# A nanobody against a bacterial toxin

Target, a bacterial toxin: MASYKLSSAAESDLKRIWFRGLDEFGETQADAYYYRFIERFEQLAEQPYIAPAVDDIRQGYRRAVCGVDNIYYRIHGDSIKIMRVLGRQDAQLNL

Starting nanobody, numbered sequentially: QVQLVESGGGLVQAGGSLRLSCAASRSIFGIKAMGWYRQAPGKQRELVADISYRGRTNYADSVKGRFTIARDNAKNTAYLQMNSLKPEDTAVYYCNAKIVTANNDELWGQGTQVTVSS

The predicted pose of the binder on its target:
């Protein structure tokens, strides 16, 4: 089974996104959006090279879209590590 | 908070069937995989079956072809259909959920006894 792990920063990113969604749209919408990331992470673990490399932003990273956010990850053998989950403005400030 | 609620164990004759259920309430971290482990007296806990969020399954060799795991993501519930049960399937069956955290945290159910008489 292809697998993925999260960095501590990516876990914090997902929590921030969920709480923001709870505050703005309510629990049902926040949960639905959160589970889009779960599905997307598993898809990326299965096809790690499908998203483009973004070495000009951070060496060794790849970037995939999920909703209004970007998933930044690295490939490690047959698995991936989710490094950050950021909106476009956040990537400029936090990478 | 995610809580795991197990049901479906019991006593059954060899050749019979049981269906285990495990419902997870919800998690702000998400549940990436659910499954069952079992432990017989004097033995180590062993994986029986697991299933990913997208439905990819894995089975212990000893149960392949007899047990089927399924998942209803809308209900955060996993099911283990156990057919053609043998006395060696007798064990406490524990539901397991792997949640999306940096530490690969897991949750465990309290366990349900499955007893297969000859």
């Amino acid at each position: 089974m292809a697998s993925y792990k999260l960095s501590s920063a990516a876990e914090s990113d997902l929590k921030r996104i969920w709480f923001r969604g709870l505050d703005e749209f309510g629990e049902t919408q926040a949960d639905a959006y959160y589970y889009r990331f779960i599905e997307r992470f598993e898809q990326l673990a299965e096809q790690p090279y499908i998203a483009p490399a973004v070495d000009d932003i951070r060496q060794g990273y790849r970037r995939a879209v999920c909703g209004v956010d970007n998933i930044y990850y690295r490939i490690h053998g047959d698995s991936i590590k989710i490094m950050r989950v950021l909106g476009r403005q956040d990537a400029q400030l936090n990478l | 908070q995610v809580q795991l609620v197990e049901s479906g164990g019991g006593l059954v004759q060899a050749g019979g069937s049981l269906r285990l259920s495990c419902a997870a309430s919800r998690s702000i971290f998400g549940i990436k995989a659910m499954g069952w482990y079992r432990q017989a007296p004097g033995k180590q806990r062993e994986l029986v079956a697991d299933i990913s969020y997208r439905g990819r399954t894995n089975y212990a060799d000893s149960v392949k072809g007899r047990f089927t795991i399924a998942r209803d993501n809308a209900k955060n519930t996993a099911y283990l259909q156990m057919n053609s049960l043998k006395p060696e399937d007798t064990a406490v069956y524990y539901c397991n959920a792997k949640i999306v955290t940096a530490n690969n945290d897991e949750l465990w159910g309290q366990g349900t006894q499955v007893t297969v008489s000859s």

All structures and binding outcomes here are computed predictions rather than measurements.

## CDR1

Q: Does tyrosine in place of the binder's Lys32 leave predicted affinity intact?

A: No, it drops sharply. Lys32 packs against target Tyr4 and hydrogen-bonds to its backbone. The mutant has no reliable pose, perhaps because a rigid ring cannot copy lysine's flexible reach.

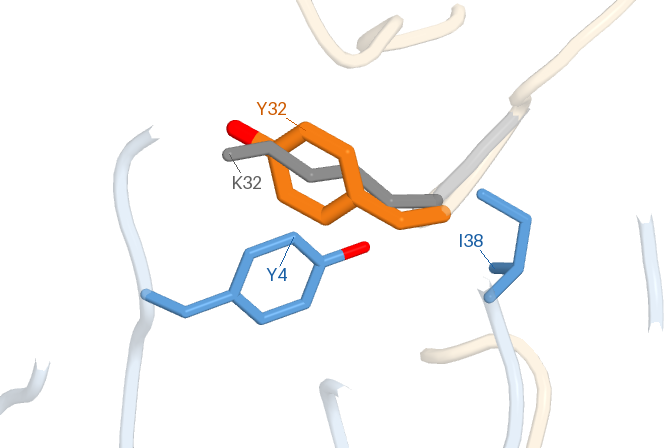
Tyrosine (orange) in place of Lys32 (gray), overlaid on the earlier pose, with target Tyr4 and Ile38 (blue). The close-ups each come from a single predicted structure, whose polar contacts are dashed; a bond that most other predictions lack is treated as absent in the text.

Q: Would the binder be expected to bind better or worse with leucine in place of Lys32?

A: Much worse. No dependable pose emerges. Leucine's side chain cannot hydrogen-bond to target Tyr4, which suggests that hydrophobic packing alone is insufficient.

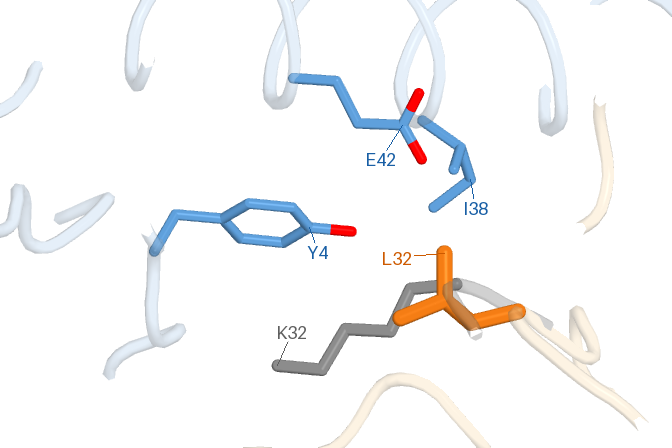
Leucine in place of Lys32, with target Tyr4, Ile38 and Glu42.

Q: Does aspartate in place of Gly30 make this a weaker binder in the model?

A: Yes, far weaker. Gly30 grazes target Tyr34, Tyr35 and Ile38, where a charged side chain probably fits poorly. The mutant's placement is uncertain.

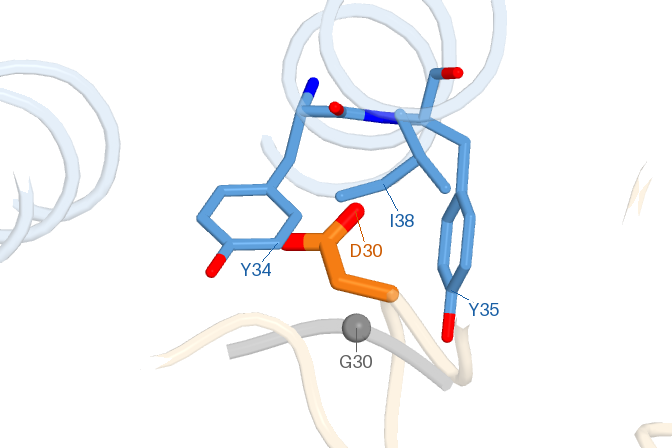
Aspartate in place of Gly30, overlaid on the earlier pose, with target Tyr34, Tyr35 and Ile38.

Q: Is leucine in place of Phe29 bad news for predicted binding?

A: No, it's good news. Phe29 packs on target Lys15 and makes a backbone hydrogen bond to Tyr34. Leucine instead nestles against target Trp18, Asp31, Tyr34 and Tyr35, while the binder's Gly30 gains a backbone hydrogen bond to Tyr35. The smaller side chain seems to seat the loop better. This mutant becomes the working design.

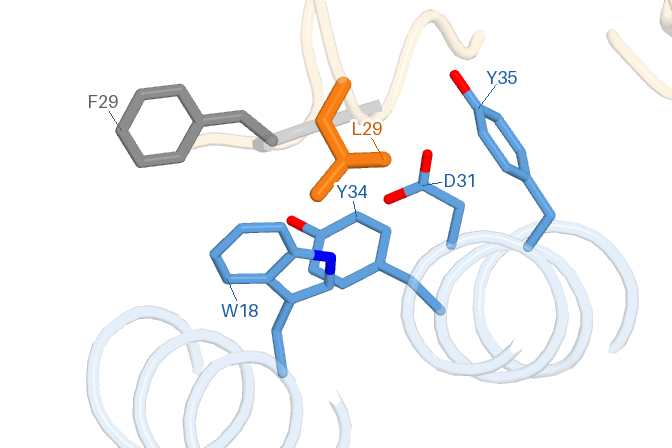
Leucine in place of Phe29, the old binder overlaid on the new pose, with target Trp18, Asp31, Tyr34 and Tyr35.

## CDR2

Q: Does computed affinity survive leucine in place of Arg54?

A: Yes, it is about the same. Leucine loses the salt bridge to target Glu46 and contact with Gln43, but keeps the packing on Glu39 and Glu42 and the backbone hydrogen bond to Glu42. Positive charge appears dispensable at this stage. The working design retains arginine.

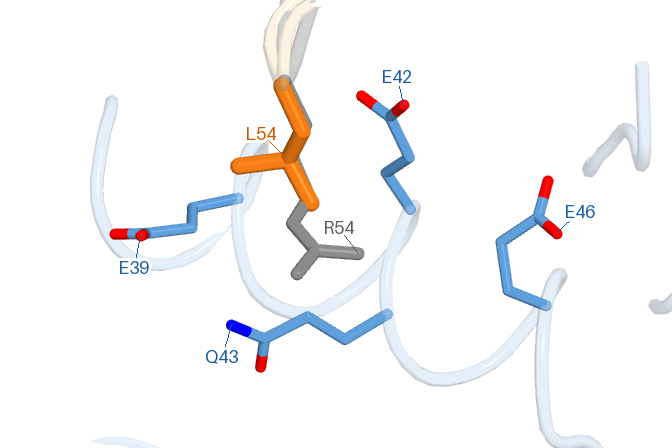
Leucine in place of Arg54, with target Glu39, Glu42, Gln43 and Glu46.

Q: Is predicted binding better or worse with glutamine in place of Arg56?

A: Better. Arginine packs and forms a salt bridge with target Glu46, whereas glutamine rests against target Met1. That exposed ion pair may be worth little, particularly as the binder's Arg54 also reaches Glu46. Gln56 joins the working design.

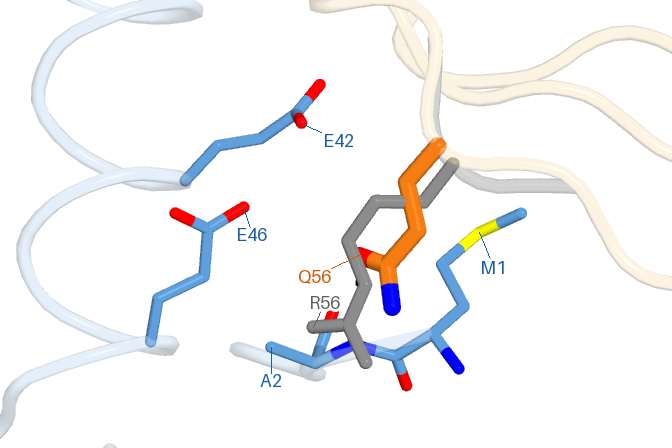
Glutamine in place of Arg56, with target Met1, Ala2, Glu42 and Glu46.

Q: Does phenylalanine in place of Ile51 weaken modelled binding?

A: Yes, greatly. Ile51 only brushes target Met1, so its contacts do not explain why the mutant lacks a convincing pose. The ring might disturb the nanobody's own packing.

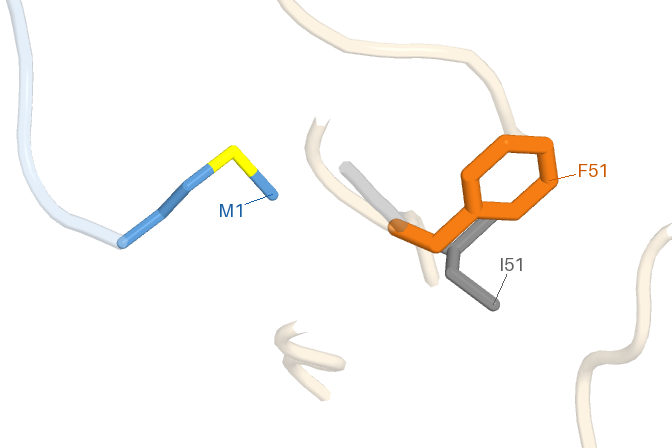
Phenylalanine in place of Ile51, overlaid on the earlier pose, with target Met1.

## Hydrogen bonds from CDR1 and CDR2

Q: Is proline in place of Gly30 bad news for expected binding?

A: Yes, very bad. Proline packs on target Tyr34, Tyr35 and Ile38, but glycine's backbone hydrogen bond to Tyr35 disappears, and the binder's Leu29 leaves target Trp18, Asp31 and Tyr35. New contacts, from binder Arg26 to target Glu27 and binder Ile28 to target Trp18, do not compensate. With aspartate also faring badly, the loop probably needs glycine's smallness and flexibility.

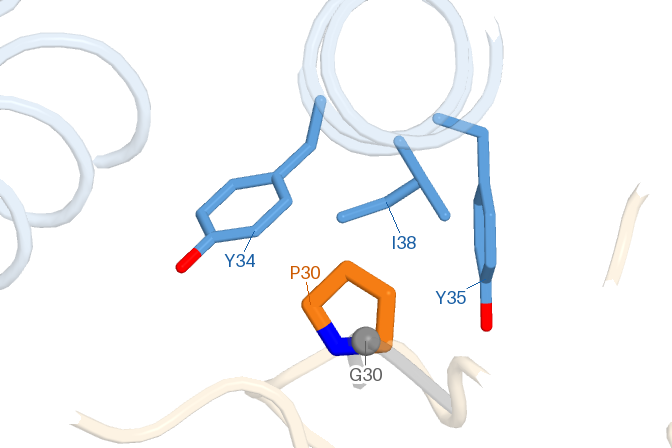
Proline in place of Gly30, with target Tyr34, Tyr35 and Ile38.

Q: Does threonine in place of Ser52 preserve predicted affinity?

A: No, it drops. Threonine keeps the hydrogen bond to target Glu42 but loses serine's packing on Met1. Its extra methyl group may fit awkwardly.

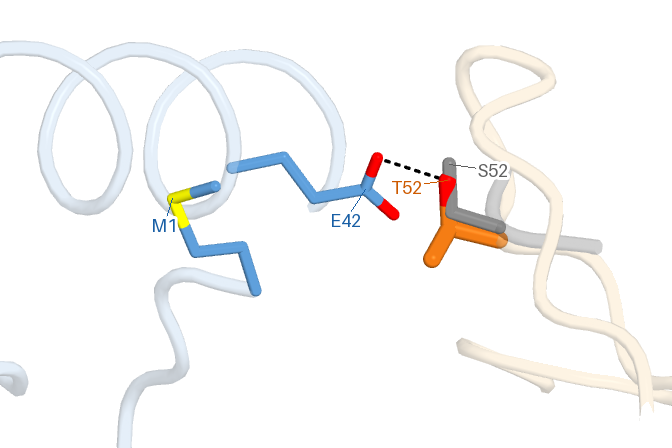
Threonine in place of Ser52, with target Met1 and Glu42.

## Around the target's N-terminal strand

Q: Would tyrosine in place of Val100 make computed binding better or worse?

A: Much worse. Valine packs against target Tyr4, Leu6 and Ile38. Tyrosine yields no trustworthy pose, plausibly because its ring overfills this hydrophobic spot.

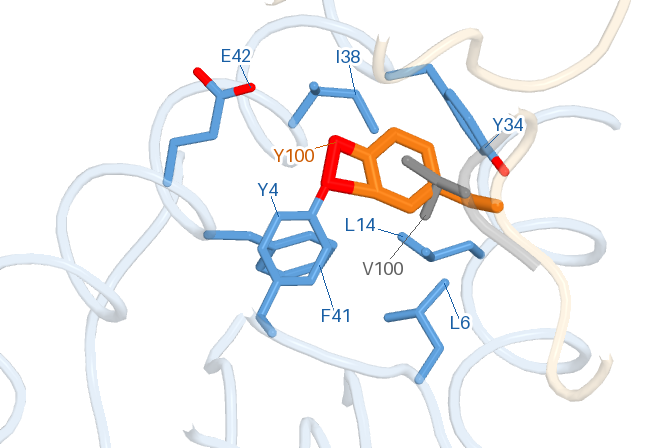
Tyrosine in place of Val100, with target residues including Tyr4, Leu6 and Ile38.

Q: Does tryptophan in place of Lys32 make this a weaker predicted binder?

A: Yes, though less severely than tyrosine or leucine did. Tryptophan packs on target Met1 and Tyr4, and the binder's Ala33 also reaches Met1. However, the hydrogen bond to Tyr4's backbone is lost, as is the backbone bond from binder Tyr53 to target Glu42. Added packing apparently cannot replace them.

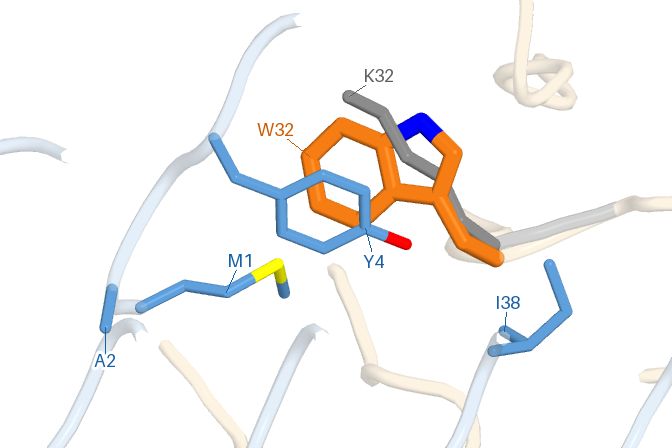
Tryptophan in place of Lys32, with target Met1, Ala2, Tyr4 and Ile38.

Q: Is isoleucine in place of Asn104 bad news for modelled binding?

A: Yes, very bad. Both residues merely skim target Lys5, so the contacts leave this unexplained. Asparagine might help shape CDR3.

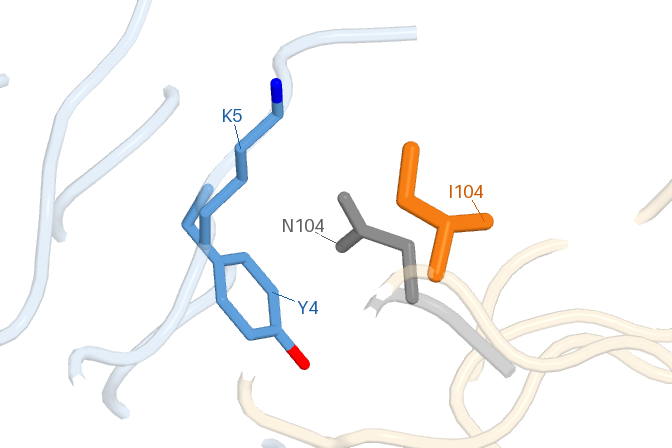
Isoleucine in place of Asn104, with target Tyr4 and Lys5.

Q: Does alanine in place of Val100 leave predicted affinity intact?

A: It actually increases it. Valine's packing on target Tyr4, Leu6 and Ile38 gives way to light contact with these and Tyr34, while the binder's Arg54 gains a salt bridge to target Glu39. Less bulk may let the whole binder settle more comfortably. Ala100 joins the working design.

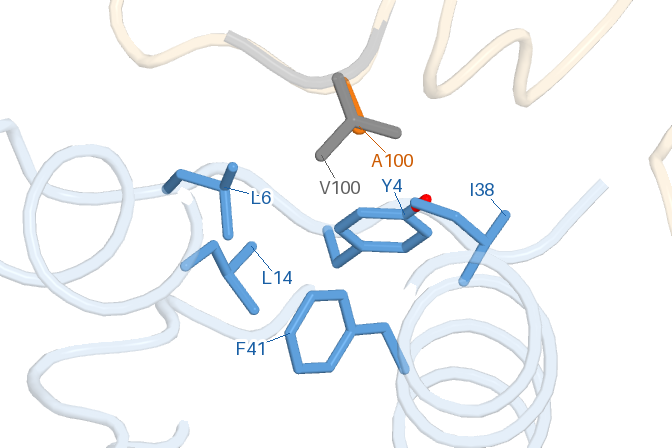
Alanine in place of Val100, with target Tyr4, Leu6, Leu14, Ile38 and Phe41.

## The target's helical face

Q: Should binding be predicted to get better or worse with aspartate in place of Arg54?

A: Much worse. Arginine now forms salt bridges with target Glu39 and Glu46 and packs along Glu39, Glu42 and Gln43. The mutant has no credible pose, probably because these glutamates repel aspartate.

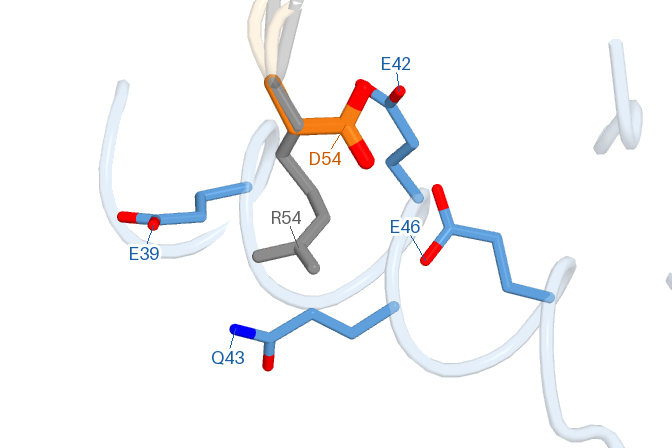
Aspartate in place of Arg54, overlaid on the earlier pose, with target Glu39, Glu42, Gln43 and Glu46.

Q: Does histidine in place of Arg54 weaken computed binding?

A: Yes, greatly. Histidine keeps only the packing on target Glu39, losing the salt bridges and the backbone bond to Glu42. In CDR1, Leu29 leaves target Asp31 and Tyr35, and Gly30 loses its bond to Tyr35, although Arg26 pairs with target Glu27. Since neutral leucine was tolerated earlier, the ring's shape may matter more than the missing charge.

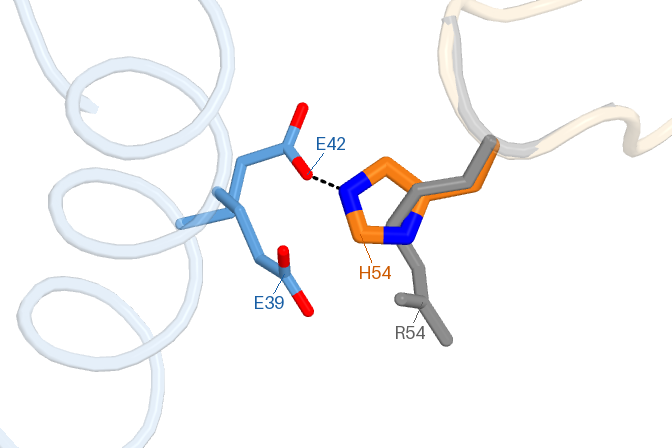
Histidine in place of Arg54, the old binder overlaid on the new pose, with target Glu39 and Glu42.

Q: Is phenylalanine in place of Ile31 bad news for predicted binding?

A: Yes, it's bad news. Both residues make the same backbone hydrogen bond to target Tyr35, so the contacts offer no explanation. The larger ring may strain the loop.

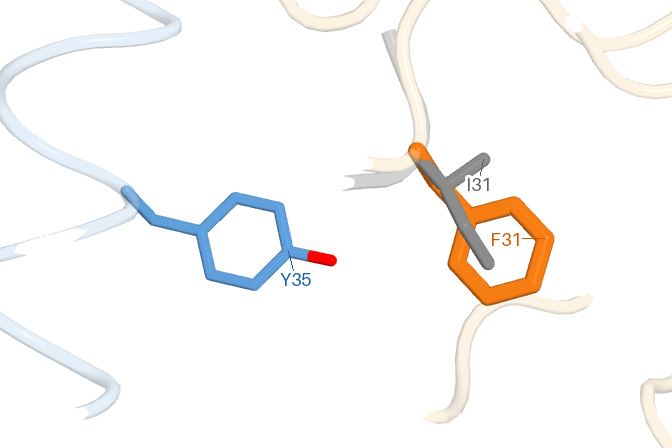
Phenylalanine in place of Ile31, with target Tyr35.

Q: Does expected affinity hold with phenylalanine back in place of Leu29?

A: No, it drops. Phenylalanine now packs on the same target residues as leucine: Trp18, Asp31, Tyr34 and Tyr35. The binder's Gln56 picks up contact with target Met1, but Arg54 loses its salt bridge to target Glu39. The ring may nudge the binder out of position, consistent with leucine's earlier advantage.

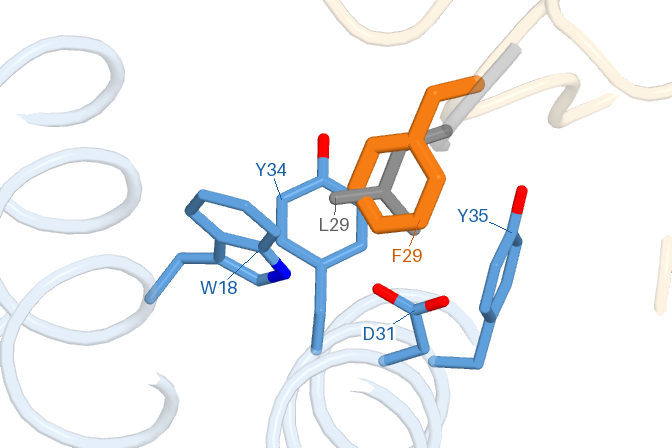
Phenylalanine in place of Leu29, with target Trp18, Asp31, Tyr34 and Tyr35.

## CDR3

Q: Would modelled binding be better or worse with isoleucine in place of Ala100?

A: Much worse. Alanine lightly touches target Tyr4, Leu6, Tyr34 and Ile38, whereas isoleucine gives no reliable pose. Together with the valine and tyrosine results, this suggests a tight size limit.

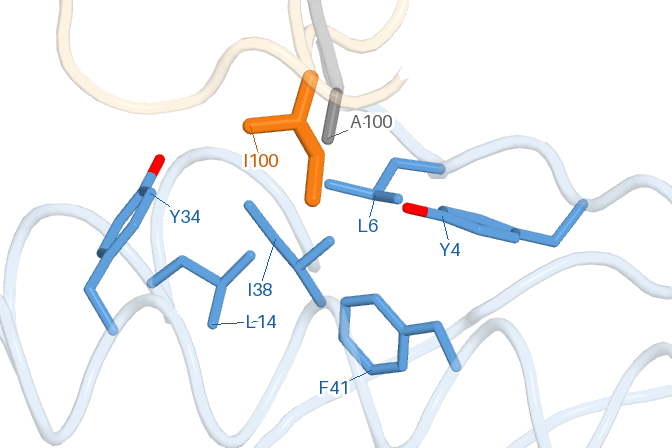
Isoleucine in place of Ala100, with target residues including Tyr4, Leu6, Tyr34 and Ile38.

## What this target wants

The best design carries leucine in place of Phe29, glutamine in place of Arg56 and alanine in place of Val100. It is predicted to bind far better than the starting nanobody, with a confidently modelled interface.

Final sequence: QVQLVESGGGLVQAGGSLRLSCAASRSILGIKAMGWYRQAPGKQRELVADISYRGQTNYADSVKGRFTIARDNAKNTAYLQMNSLKPEDTAVYYCNAKIATANNDELWGQGTQVTVSS

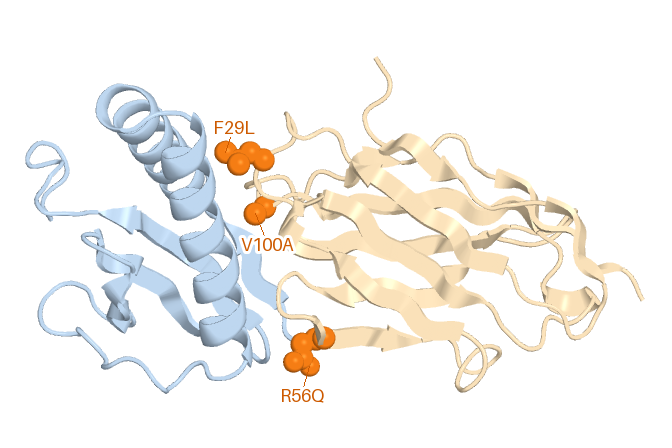
The whole final complex, with the target pale blue, the binder pale orange and the changed side chains as orange spheres.

In CDR1, the predictions favor leucine at 29 against target Trp18, Asp31, Tyr34 and Tyr35, with Gly30 and Ile31 making backbone hydrogen bonds to Tyr35. Lys32 supplies a long, flexible donor for the backbone of target Tyr4.

In CDR2, they favor a small hydroxyl side chain, Ser52, at target Glu42, and Arg54 along the acidic helix, although leucine was comparable there in an earlier design. Neutral glutamine is preferred to arginine at 56. The binder's Tyr53, never varied, packs on target Tyr35, Ile38 and Glu39.

In CDR3, they favor tiny alanine at 100, beside the unvaried Thr101 and Ala102, which contact target Glu11 and, for Ala102, Ser8.

The predictions argue against aromatic rings at binder positions 29, 31, 32 and 51, leucine at 32, aspartate or proline at 30, threonine at 52, aspartate or histidine at 54, bulk at 100 and isoleucine at 104. Overall, they favor compact side chains that preserve the hydrogen bonds over larger ones that add packing.